Student: The target is a bacterial four helix bundle protein: MTQPSSKYDLEERTAQFGESVIILCRTIKQDSICSPIINQLIRSATSIGANYSEANAASSRKDFSNKIFICKKEAQETRHWLRMLRTALPSLAEPPEPIVSECQELTLIFQKITSSLRQNTGTLKIDKLKI

The starting nanobody, numbered sequentially, is: QVQLVESGGGLVQAGGSLRLSCAASESISSFKTMGWFRQAPGPEREFVATIRLSRGSTYYRNSVKGRFTISRDNAKNTVYLQMNNMKPEDTAVYYCAALGRGIYMPVDSADYWGQGTQVTVSS

Computed backbone of the complex, before any changes:
Amino acid sequence: MTQPSSKYDLEERTAQFGESVIILCRTIKQDSICSPIINQLIRSATSIGANYSEANAASSRKDFSNKIFICKKEAQETRHWLRMLRTALPSLAEPPEPIVSECQELTLIFQKITSSLRQNTGTLKIDKLKI
Amino acid sequence: QVQLVESGGGLVQAGGSLRLSCAASESISSFKTMGWFRQAPGPEREFVATIRLSRGSTYYRNSVKGRFTISRDNAKNTVYLQMNNMKPEDTAVYYCAALGRGIYMPVDSADYWGQGTQVTVSS
Repeated sequence: MTQPSSKYDLEERTAQFGESVIILCRTIKQDSICSPIINQLIRSATSIGANYSEANAASSRKDFSNKIFICKKEAQETRHWLRMLRTALPSLAEPPEPIVSECQELTLIFQKITSSLRQNTGTLKIDKLKI
Repeated sequence: QVQLVESGGGLVQAGGSLRLSCAASESISSFKTMGWFRQAPGPEREFVATIRLSRGSTYYRNSVKGRFTISRDNAKNTVYLQMNNMKPEDTAVYYCAALGRGIYMPVDSADYWGQGTQVTVSS
């Protein structure tokens, strides 16, 4: 039984990450180069929390594991779109380093969860992951 | 409601140092992010530095990296900005800001703001 601390509520953390990406994107003046990148970035970033919420409602360990794998893939994709956005907007004077750093941390968290599930450990304590 | 109070502003010679403080009316551990912004003559505040309070990770505007350091003291509910090797272009009103839940704090998205403290760097 894992009892997450209030500091490490992963459902809330992933939701806040998506919100932060939306806020970043609202600061950007749209053009024909940035708009497609922003569309992909918002989709992948907000999908992390959506799939984690579905994992929490999973009906089986296999379903949970599948949803966590999707969370990891969406986090990896979000990292890619952040890199594309930085290239499209080299004049983003203060780059979204907190968002980039959080995206990397979420990727590592989901990698640790998927690795733990593959080793058939039945309980994962989220607050013991380094974050 | 949460109040943020800046102090430590003033006049300093180029090359000198100042330390700004931002005291919060409640525990700073209740915020996700705190930081400093500044506004020189012109239309927009600009990001200076932020600290993610859960981990202590710090982020800086490129023009201040290596000269400014953001830090915190949880026991005093205070965030600091140590400003070294100051330049005339650092002259601005400096604002403390906080987010309860977010990790990214562009100019107009902070939940709480201080009233600002003037910093003037003479050449």

Tutor: All structures and effects on binding here are computer predictions, not laboratory measurements.

Student: The first variant is I103V in the binder's CDR3, where isoleucine rests against the target's E102. What happens?

Tutor: It is expected to help. V103 touches the target's P98, I99 and E102, and its backbone hydrogen-bonds to S20. The binder's G102 also gains a backbone hydrogen bond to the target's Q16, so the smaller side chain may let the loop settle closer. This becomes the parent sequence.

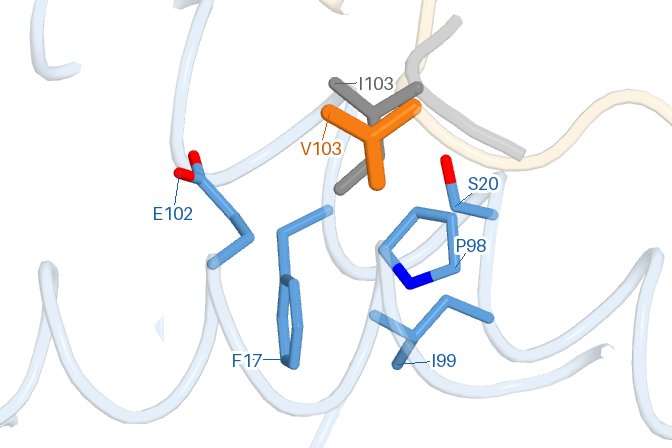
I103V beside the target's S20, P98, I99 and E102, with the old side chain gray, the new one orange and target residues blue. Dashes in these pictures mark polar contacts in a single prediction; the text follows the consensus of the predictions, so the two can differ.

Student: What about R55L in CDR2? The arginine lies near the target's R13 and packs against E105, forming a salt bridge.

Tutor: That is predicted to destabilize the complex severely, leaving no reliable binding arrangement. A greasy leucine probably suits this charged patch poorly.

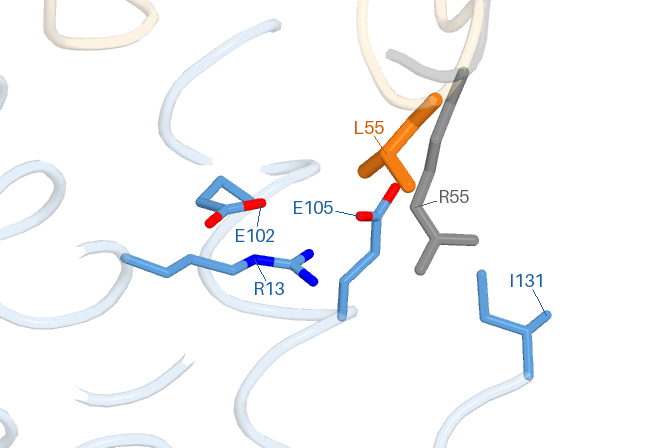
R55L near the target's R13, E102 and E105.

Student: Next come R52K, G102A, Y104A and P106I together. On the target, R52 pairs with E102 and E105, G102 bonds to Q16, Y104 touches I23, L24 and I99, and P106 touches I23 and T27.

Tutor: They are expected to hurt badly, and the binder cannot be placed with confidence. Losing the aromatic ring may matter, but no single change can be blamed.

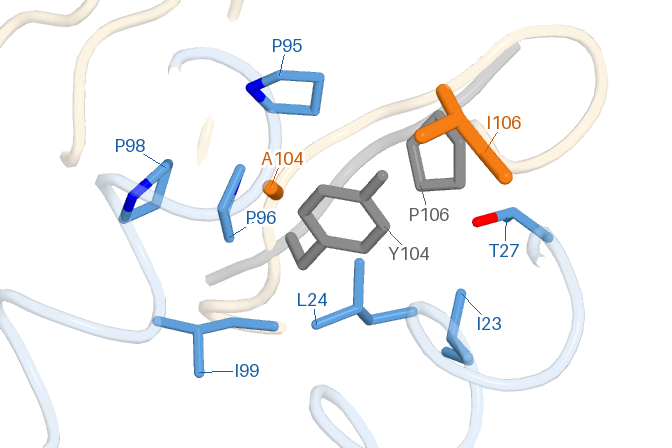
Y104A and P106I overlaid on the parent's pose, near the target's I23, L24, T27 and I99.

Student: And D108S, at a CDR3 position with no lasting target contact?

Tutor: This is predicted to stabilize the complex, so it joins the parent sequence. Serine makes no lasting contact either. Removing a negative charge might suit this glutamate-rich target surface, but that is a guess.

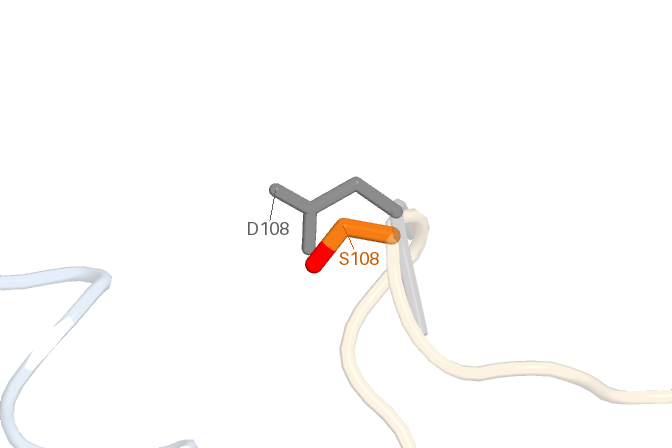
D108S, with no target residue close enough to show.

Student: How does R52K fare alone? The arginine bridges the target's E102 and E105, close to R13.

Tutor: It is expected to hurt. Lysine keeps both salt bridges, and both it and the binder's Y59 gain hydrogen bonds to the target's S101. However, the binder's R55, V103 and S109 lose packing against E105, P98 and I23, respectively. Arginine's shape seems to matter beyond its charge.

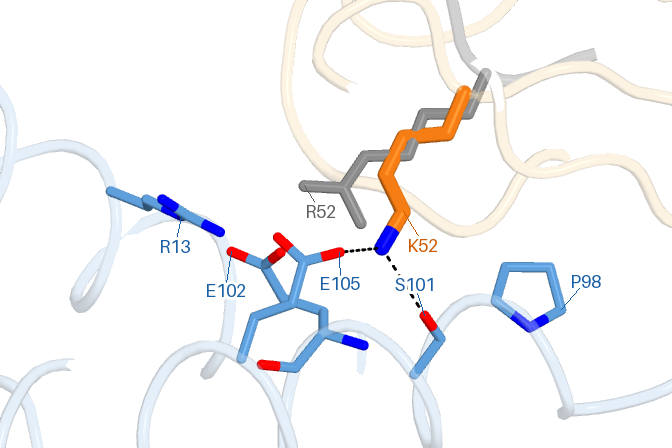
R52K among the target's R13, S101, E102 and E105.

Student: Consider K32R, R55F, Y59I and R101H. On the target, K32 in CDR1 grazes Q16, R55 pairs with E105, Y59 rests on E97 and P98, and R101 bridges E12 and E19 while touching Q16.

Tutor: Strong destabilization is predicted, with no dependable placement. The variant removes two arginines that pair with glutamates, plus an aromatic ring, and their effects cannot be separated here.

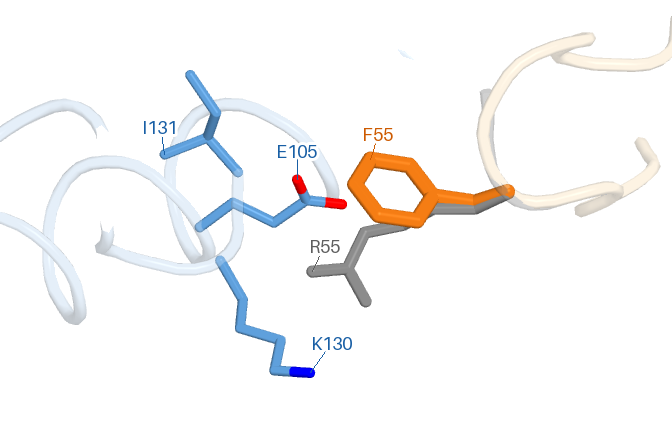
R55F overlaid on the parent's pose, near the target's E105, K130 and I131.

Student: What if R55Y alone replaces the arginine paired with the target's E105?

Tutor: It is expected to hurt a great deal. Tyrosine hydrogen-bonds to the target's R13 but loses E105. The binder's Y59 gains contact with S101, while its S109 leaves I23. A bulky, uncharged ring may shift how the binder sits.

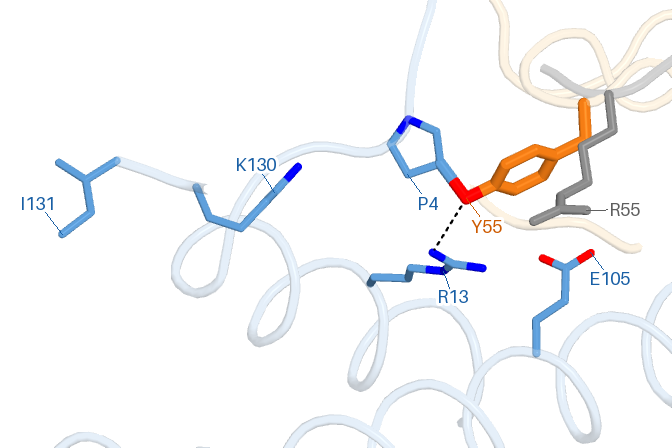
R55Y near the target's R13, E105 and I131.

Student: And R55T, at that same contact with E105?

Tutor: The prediction is essentially unchanged, and the parent sequence stays. Threonine only brushes the target's E105, and the binder's V103 loses its packing on P98. The salt bridge therefore looks dispensable, and the trouble with leucine and tyrosine may be their hydrophobic bulk.

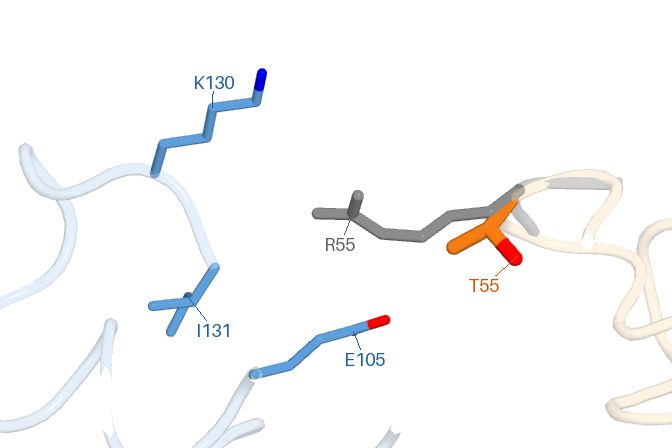
R55T near the target's E105, K130 and I131.

Student: In CDR3, S109 sits against the target's I23. What does S109G do?

Tutor: The change is predicted to destabilize the complex. Glycine makes no lasting contact, and its flexibility may also loosen the loop.

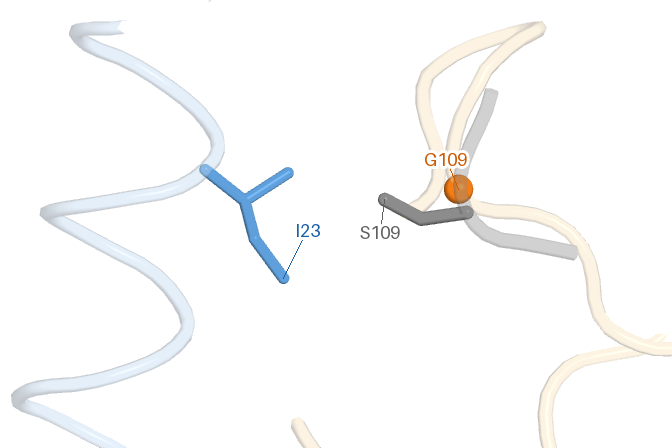
S109G beside the target's I23.

Student: Y104 now packs against the target's I23, L24, E94 and I99, and hydrogen-bonds to the E94 backbone. What about Y104F?

Tutor: It is expected neither to help nor to hurt, so tyrosine stays. Phenylalanine loses the hydrogen bond but keeps the packing, suggesting that the ring matters more than the hydroxyl.

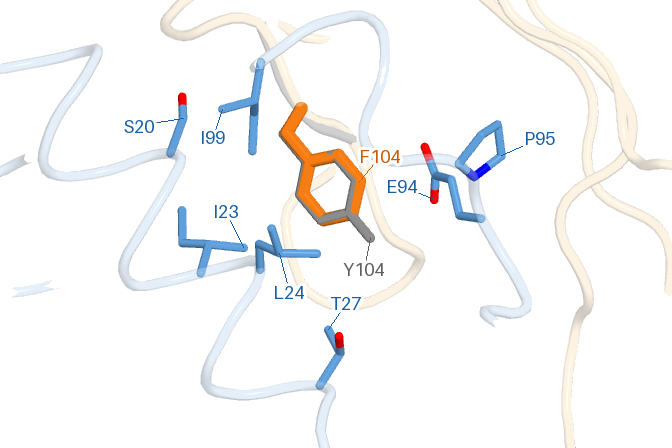
Y104F among the target's I23, L24, E94 and I99.

Student: And Y104N, facing those same target residues?

Tutor: Here the complex is predicted to be greatly destabilized, with no credible binding arrangement. Small, polar asparagine probably cannot cover the hydrophobic patch formed by the target's I23, L24 and I99.

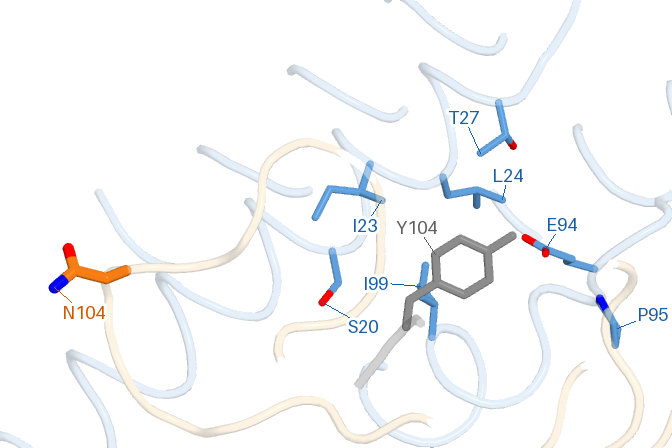
Y104N overlaid on the parent's pose, near the target's I23, L24 and I99.

Student: Take R52Y, R101M, G102D and P106M. On the target, R52 pairs with E102 and E105, R101 with E12 and E19, G102 bonds to Q16, and P106 touches I23 and T27.

Tutor: This set is expected to hurt severely, and the binder's position becomes uncertain. Removing two positive charges and adding a negative one plausibly suits the target's glutamates poorly, though no change is isolated.

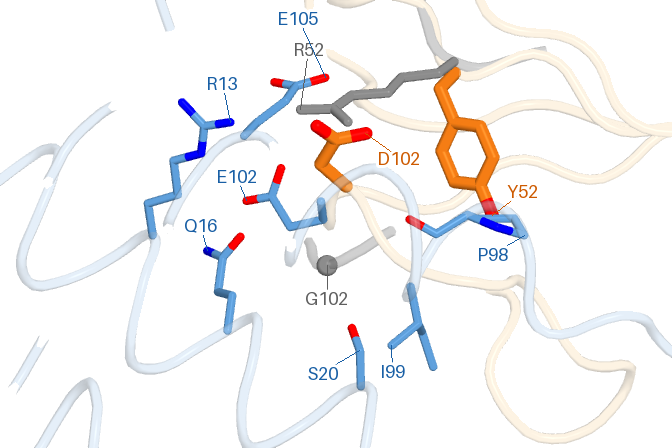
R52Y and G102D overlaid on the parent's pose, near the target's Q16, S20, E102 and E105.

Student: What follows from Y59G in CDR2, where tyrosine lies against the target's E97 and P98?

Tutor: A large loss of stability is predicted. Glycine has no lasting contact, and the binder's S109 also comes away from the target's I23. The flat ring may steady the whole binder by resting on the proline.

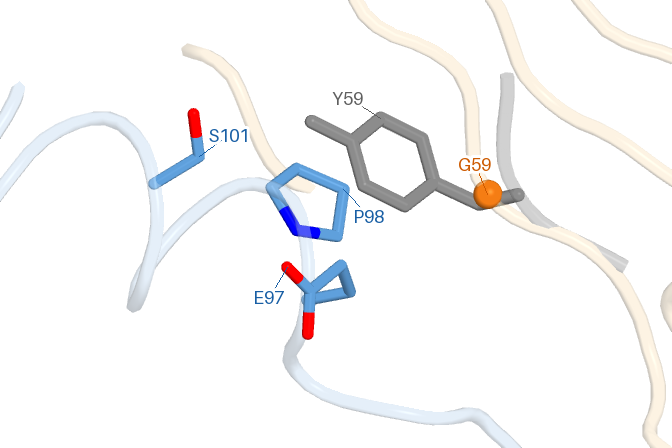
Y59G near the target's E97, P98 and S101.

Student: Now T33V in CDR1, S54D in CDR2, and L99H and P106S in CDR3. Only P106 has steady target contacts, with I23 and T27.

Tutor: Together they are expected to help, and all four enter the parent sequence. S106 only skims the target's I23 and T27, and the other three still make no steady contact. The binder's Y104 gains packing on S20 but loses its hydrogen bond to E94, and R55 loses packing on E105. These contacts do not explain the gain, and no one change earns the credit.

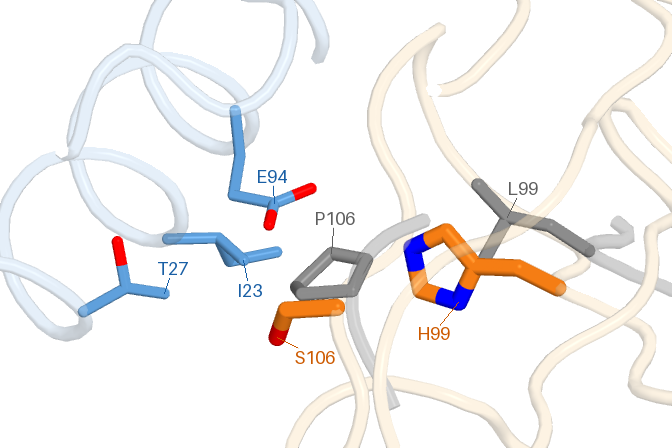
P106S and L99H, with the target's I23, T27 and E94.

Student: How about Y59I alone, replacing the ring on the target's E97 and P98?

Tutor: It is predicted to destabilize the complex markedly. Isoleucine still touches both residues, but the binder's G102 loses its bond to Q16 and Y104 loses contact with S20. A branched side chain may support the binder differently from a flat ring, with effects reaching CDR3.

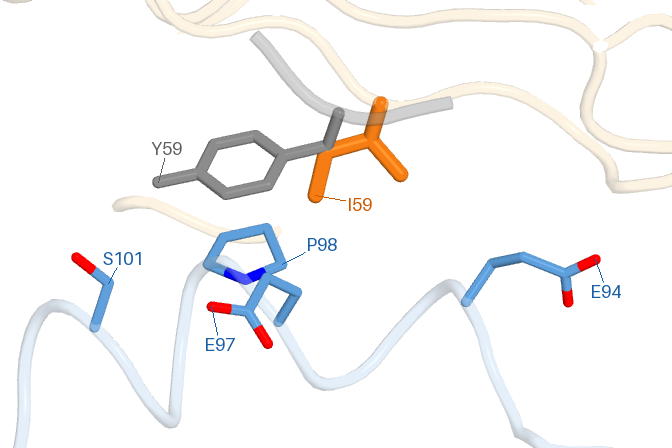
Y59I near the target's E97, P98 and S101.

Student: What of S106N, where serine lightly touches the target's I23 and T27?

Tutor: No real difference is expected, so serine remains. Asparagine grazes those residues and the target's E94, suggesting a peripheral position with room for either polar side chain.

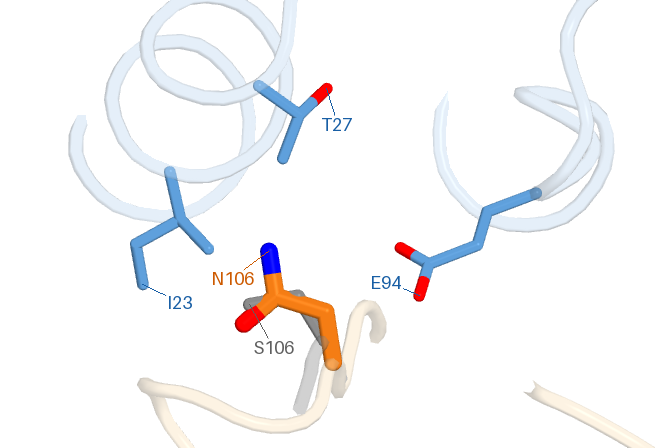
S106N near the target's I23, T27 and E94.

Student: Then there are Y59I, H99Y, G102S and Y104E. On the target, Y59 touches E97 and P98, H99 has no steady partner, G102 bonds to Q16, and Y104 covers S20, I23, L24 and I99.

Tutor: They are expected to hurt greatly, leaving no trustworthy placement. Y59I is already costly alone, and glutamate probably suits the hydrophobic patch poorly, but the individual shares are unknown.

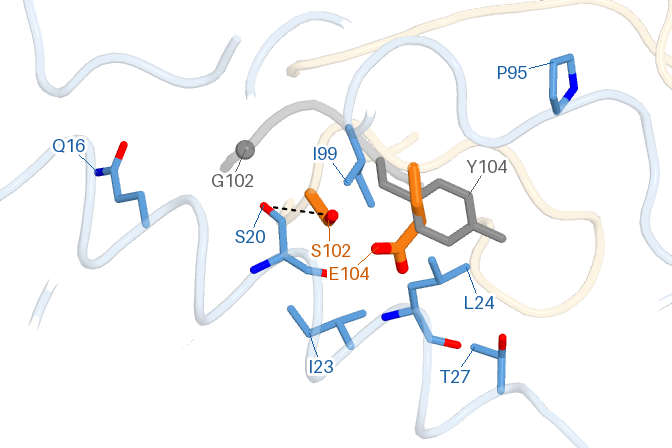
Y104E and G102S near the target's Q16, S20, I23, L24 and I99.

Student: Which design is best overall?

Tutor: The one carrying T33V, S54D, L99H, I103V, P106S and D108S. It is predicted to form a far more stable complex than the starting nanobody, with a confidently modelled interface.

Its sequence is: QVQLVESGGGLVQAGGSLRLSCAASESISSFKVMGWFRQAPGPEREFVATIRLDRGSTYYRNSVKGRFTISRDNAKNTVYLQMNNMKPEDTAVYYCAAHGRGVYMSVSSADYWGQGTQVTVSS

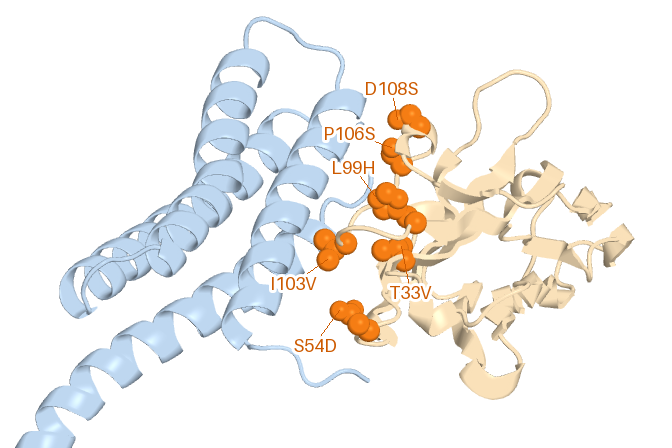
The final complex, with the target pale blue, the binder pale orange and side chains that differ from the start as orange spheres.

Student: What does this target want from a binder?

Tutor: The predictions favor aromatic rings at two binder positions: tyrosine or phenylalanine at 104, over the target's I23, L24 and I99, and tyrosine at 59, against E97 and P98. They prefer arginine to lysine at 52, facing E102 and E105, while 55 accepts arginine or threonine.

In CDR3, they favor valine over isoleucine at 103, serine over aspartate at 108, and serine at 109 against the target's I23. The best design also keeps the binder's R101 paired with E12 and E19, G102 bonded to Q16, and framework F47 against E94 and P95, though none of these is tested alone.

The predictions argue against leucine or tyrosine at the binder's position 55, glycine or isoleucine at 59, a small polar residue at 104, and glycine at 109.